Designing a minibinder against RnfH

The surface covered by the binder ran across several strands of its target, over the neighbouring loops and onto a helix. That target was the protein RnfH from Coxiella burnetii, and the binder was a helical miniprotein of 63 residues. Every structure and binding outcome here was computed rather than measured.

Target sequence: MISIIIAYATPEKQVEIPLTVEESCTLVVAVKRSGILQQFPEINLSQAIVGIHNKRTALDAGLRDGDRIEIYRPLTMDPKQARLLRAKRGKIRRMVRGEAG

Starting binder: PLNELGRDAVSQFRQIIRESGLSEAKVRNLERKLRAFERRVRNGGSLVINQARMEKALLDAMQ

Structure prediction before any mutation:
């Protein structure tokens, strides 16, 4: 049995799930067993970028004791999207940091 | 040293900041936070956690 961690994060929520698995367990199996996909239904694991210790790793890769598996989100914010989001939210929310620049 | 994923994240955040249209003061503050992000990940910090924090900072600055 080996001890691993599976991590995922959004700006709103960050989760690290410790898991004990057999030494033959692959990355994809460990992620599925962790329950993280149920906590974050937006994860499409077949198209996701995953890594161990900040290095991109294949879904069928083997694991070692102490491995930290991370599921990376593509950055969805770009300057155009950010400007649209700012205009939409600026009327609804209180100005916590003053005016948007 | 940063690996591929870390370098890609730094590059993308830098581009977003430079093209954001935010005030010069906000841009300088975000660039300082990006340098701290790069340092933490270079020193073995979690990329996924630090990326989420940088995204939060960008979202907050754009409100």
């Amino acid at each position: 049995m080996i001890s691993i961690i599976i991590a995922y994060a959004t700006p709103e929520k960050q989760v690290e799930i410790p898991l004990t698995v057999e030494e033959s367990c692959t990355l994809v199996v460990a992620v599925k067993r962790s329950g993280i996909l149920q906590q974050f239904p937006e994860i499409n694991l077949s198209q996701a970028i995953v890594g161990i210790h900040n290095k991109r790793t294949a879904l069928d890769a083997g694991l070692r004791d102490g491995d930290r598996i991370e599921i990376y989100r593509p950055l969805t914010m770009d300057p155009k999207q950010a400007r649209l989001l700012r205009a939409k939210r600026g009327k609804i929310r209180r100005m916590v940091r003053g005016e948007a620049g | 040293p940063l690996n591929e994923l870390g370098r890609d994240a730094v590059s993308q955040f830098r581009q977003i900041i430079r093209e954001s249209g935010l005030s010069e003061a906000k841009v300088r503050n975000l660039e300082r936070k990006l340098r701290a992000f790069e340092r933490r990940v270079r020193n073995g910090g979690s990329l996924v956690i630090n990326q989420a924090r940088m995204e939060k900072a960008l979202l907050d600055a754009m409100q």

Round 1. The binder with leucine in place of Arg53, in its third helix, was predicted to slightly outbind the starting design. Arginine had found no steady partner, whereas leucine rested against target Gln14, which probably buried a little more surface. This became the working design.

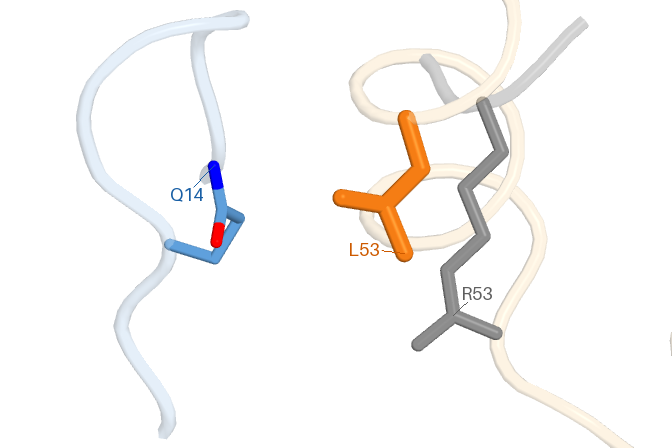
Leucine in place of binder Arg53 beside target Gln14, with the old side chain gray, the new one orange and the target blue. Only one of the repeated predictions is pictured each time, with dashes for its possible hydrogen bonds; the text follows the consensus of the predictions, so the two can differ.

Round 2. Following substitution of tyrosine for binder Gln12, Glu19 and Val48, and threonine for Glu55, predicted binding was reduced. In the first helix, Tyr12 extended to target Thr76 and Met77, and Tyr19 stayed on target Pro79. In the third, Tyr48 added a hydrogen bond to target Glu16, but Thr55 gave up the salt bridge to target Arg73. That loss may have outweighed the gains, although no substitution was tested alone. None was kept.

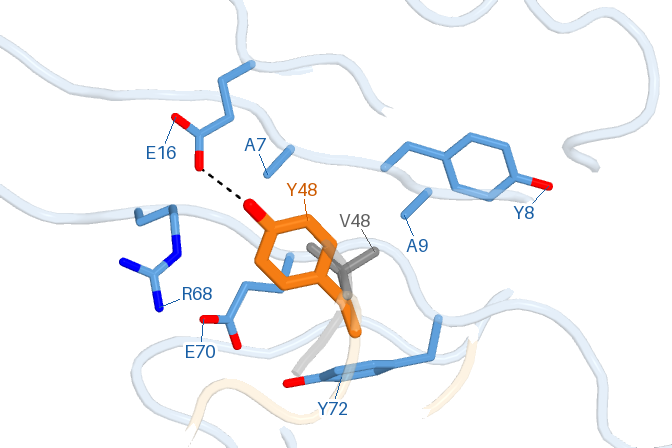
Tyrosine in place of binder Val48, with target residues including Glu16, Glu70 and Tyr72.

Round 3. Glutamine in place of Leu53 on the binder: predicted binding fell far below the working design. The contact with target Gln14 disappeared, as did backbone hydrogen bonds from a binder loop to target Asn54 and Arg68. Neither glutamine nor arginine had settled here, suggesting a preference for a nonpolar side chain. Leucine stayed.

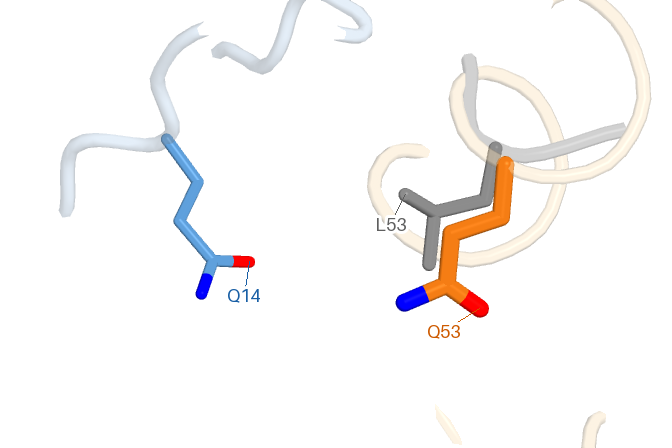
Glutamine in place of binder Leu53, with target Gln14.

Round 4. With histidine in place of Ser46, in the binder loop before the third helix, the complex was expected to form about as readily. Serine had hydrogen-bonded to target Glu70, and histidine bonded to target Arg68 instead. It looked like an even trade, and serine was retained.

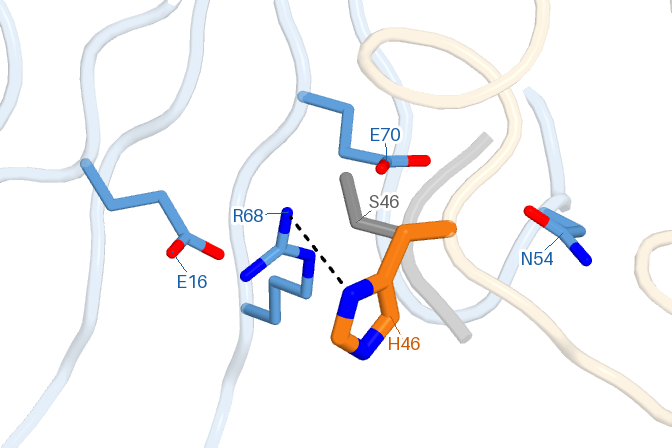
Histidine in place of binder Ser46, with target Glu16, Asn54, Arg68 and Glu70.

Round 5. The binder with tryptophan in place of Gly45, valine in place of both Leu47 and Met62, and methionine in place of Leu59 was predicted to underperform the working design. Trp45 and Val47 kept their backbone hydrogen bonds to target Asn54 but lost those to target Arg68 and Glu70, respectively. Along the third helix, Met59 kept leucine's partners, while position 62 shifted from target Ala82 to Leu85. A looser hold on the target strand was one possible cause, and the whole set was dropped.

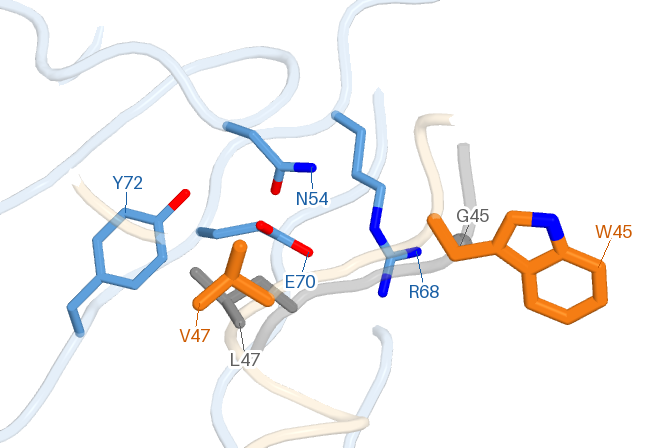
Valine in place of binder Leu47 and tryptophan in place of Gly45, with target Asn54, Arg68, Glu70 and Tyr72.

Round 6. After the binder received leucine in place of Phe13, methionine in place of Glu31, glutamate in place of Gly45 and alanine in place of Val48, predicted binding was greatly enhanced. Leu13 still lay against target Leu75, and position 31, in the second helix, had no steady target partner before or after. Glu45 kept the backbone bond to target Asn54 and lost the one to Arg68. Ala48 stayed on target Glu70 and Tyr72 but no longer reached Ala7 and Tyr8. A smaller side chain may have seated more easily, but the contacts did not explain so large a gain or single out its source. All four substitutions entered the working design.

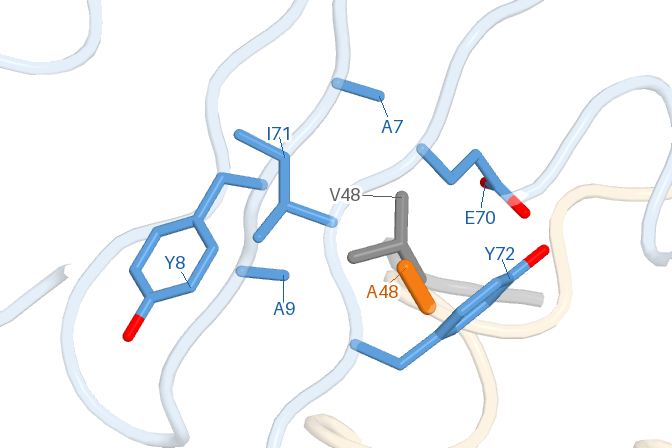
Alanine in place of binder Val48, with target residues including Ala7, Tyr8, Glu70 and Tyr72.

Round 7. Arginine in place of Gln15 on the binder's first helix: computed binding stayed about flat. The longer side chain reached target Pro79, where glutamine had made no lasting contact. That extra touch apparently counted for little, and glutamine remained.

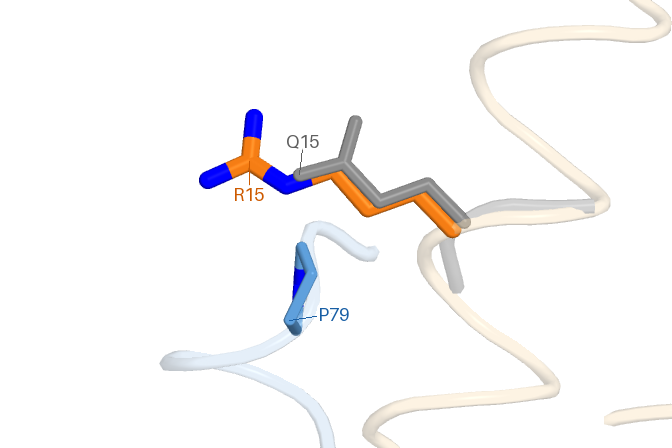
Arginine in place of binder Gln15, with target Pro79.

Round 8. With alanine in place of Leu5, also in the binder's first helix, the complex was expected to form less readily. Leucine had nestled among target Ile49, Lys55, Arg56 and Tyr72, and alanine reached only Arg56. A new salt bridge from binder Asp8 to that arginine apparently could not replace the lost hydrophobic packing. Leucine was kept.

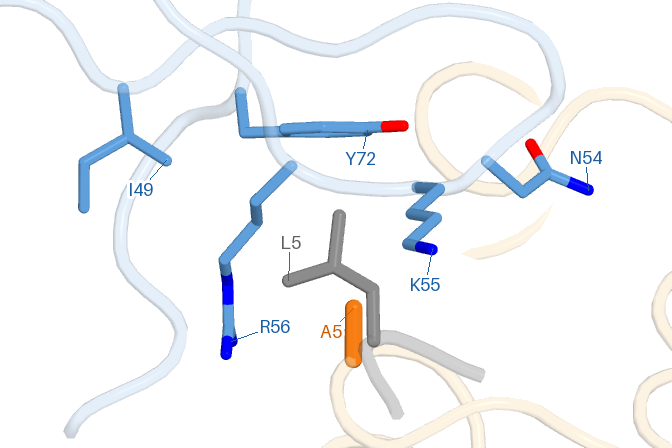
Alanine in place of binder Leu5, with target Ile49, Asn54, Lys55, Arg56 and Tyr72.

Round 9. The binder with isoleucine in place of Leu58, in its third helix, roughly matched the working design in predicted binding. Both isomers leaned on target Met77, which seemed indifferent to where the side chain branched. The working design was unchanged.

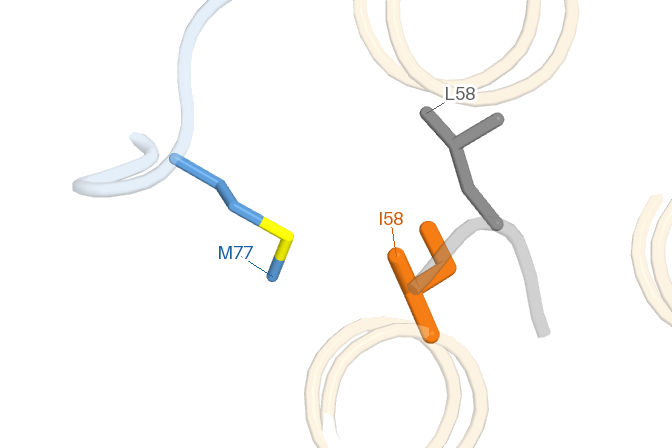
Isoleucine in place of binder Leu58, with target Met77.

Round 10. Following substitution of proline for binder Ala48, predicted binding was sharply reduced. Proline still touched target Glu70 and Tyr72, but binder Ser46 and the backbone of Leu47 lost their hydrogen bonds to that glutamate. Proline restricts the backbone and lacks an amide hydrogen, so it may have distorted this segment. Alanine stayed.

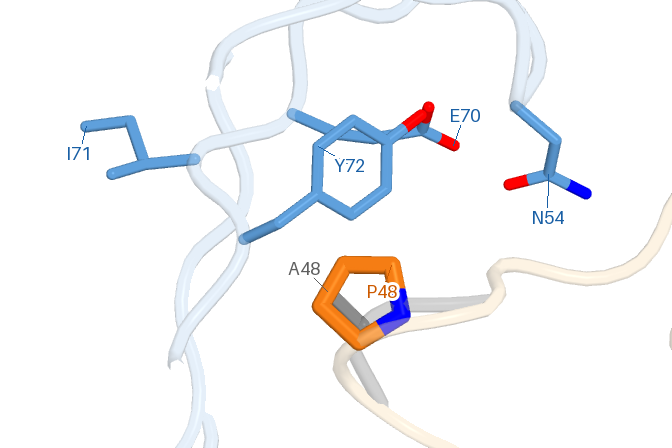
Proline in place of binder Ala48, with target Asn54, Glu70, Ile71 and Tyr72.

Round 11. Glycine in place of Glu45, valine in place of Ala48, arginine in place of Leu53 and methionine in place of Leu59 on the binder: predicted binding was far down against the working design. Gly45 and Met59 preserved the existing contacts. Val48 again reached target Ala7 and Tyr8, while Arg53 lost leucine's faint contact with target Gln14, from which binder Ile49 also withdrew. Earlier rounds made positions 48 and 53 plausible causes, but their effects could not be separated here. Nothing was carried forward.

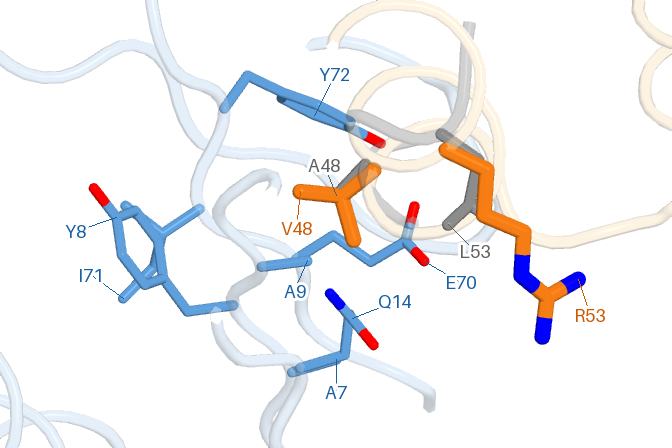
Valine in place of binder Ala48 and arginine in place of Leu53, with target residues including Ala7, Tyr8, Gln14 and Glu70.

Round 12. With methionine in place of Glu45 in the binder loop, the complex was expected to form about as readily. Both residues bonded to target Asn54 through the backbone, which probably explained why the side chain mattered little. Glutamate remained.

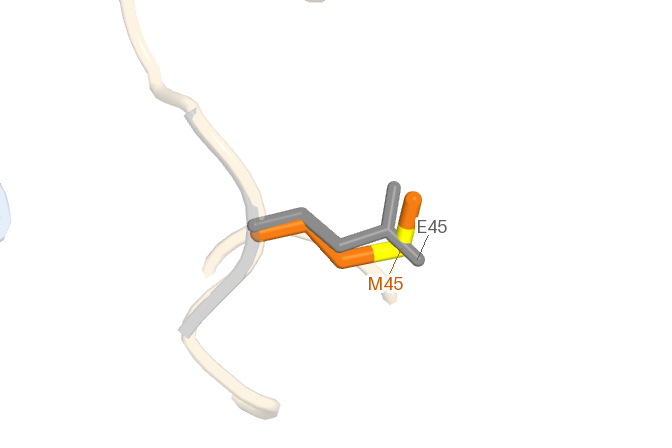
Methionine in place of binder Glu45, with no target residue near enough to be drawn.

Round 13. The binder with tryptophan in place of both Leu5 and Leu59, tyrosine in place of Ala48 and lysine in place of Gln51 was predicted to underperform the working design by a wide margin. Previously, binder Leu5 and Ala48 had shared target Tyr72, and Leu59 had touched target Pro11 and Met77. Binder Gln51 had hydrogen-bonded to the backbone of target Arg73. The variant could not be placed reliably on the target, so crowding by the aromatic rings was only a conjecture. It was set aside.

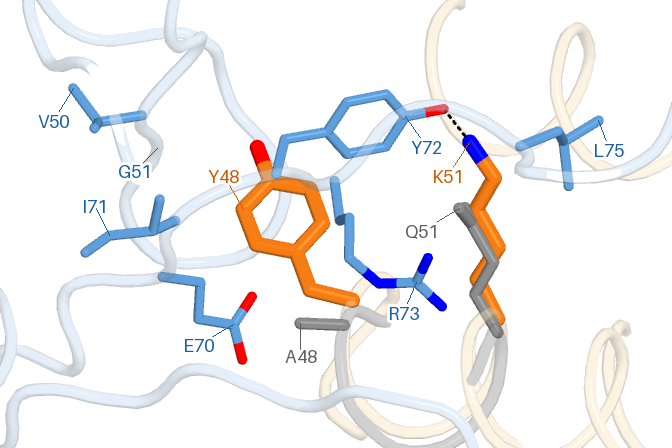
Tyrosine in place of binder Ala48 and lysine in place of Gln51, with target residues including Glu70, Tyr72, Arg73 and Leu75.

Round 14. Following substitution of threonine for Asn3, in the binder's opening loop, predicted binding was enhanced. Threonine preserved the hydrogen bond to the backbone of target Asn54 and also settled against Asn54 and Lys55. Its hydroxyl and methyl groups plausibly let it bond and pack at once. Although binder Leu58 lost touch with target Met77, the substitution was kept.

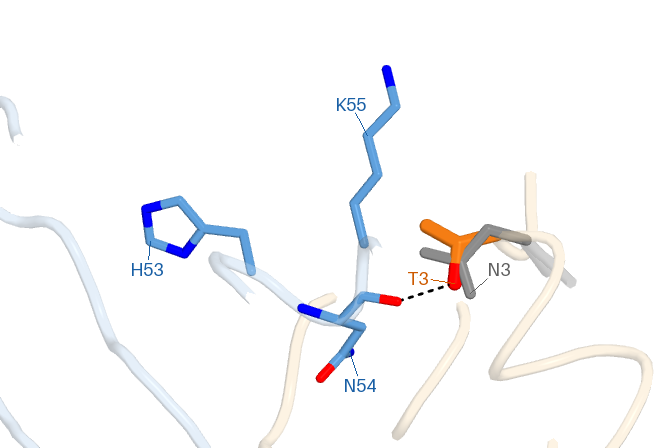
Threonine in place of binder Asn3, with target His53, Asn54 and Lys55.

That working design was the best overall, with predicted binding far better than at the start. It carried Thr3, Leu13, Met31, Glu45, Ala48 and Leu53.

Final binder: PLTELGRDAVSQLRQIIRESGLSEAKVRNLMRKLRAFERRVRNGESLAINQALMEKALLDAMQ

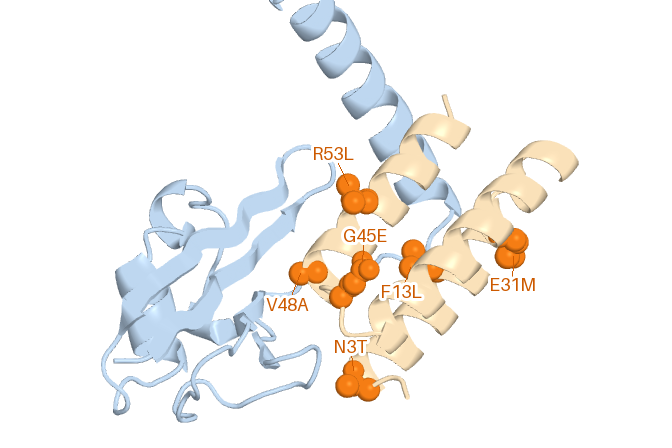
The final complex, with the target pale blue, the binder pale orange and the side chains that differ from the start as orange spheres.

So what did this target want? On the evidence of single substitutions, the predictions favored threonine at binder position 3 against the target's Asn54 loop, leucine at 5 against target Ile49, Arg56 and Tyr72, and leucine at 53 beside target Gln14. They also favored alanine at 48, over target Glu70 and Tyr72, though its advantage over valine and tyrosine appeared only in combined changes. The best design held target Asn54 through the backbone of positions 45 and 47, and target Arg73 through binder Gln51 and Glu55.

The predictions tolerated the single substitutions at binder positions 15, 45, 46 and 58. They argued against alanine at 5, proline at 48, glutamine or arginine at 53 and, less certainly, several large aromatic residues added to the interface together.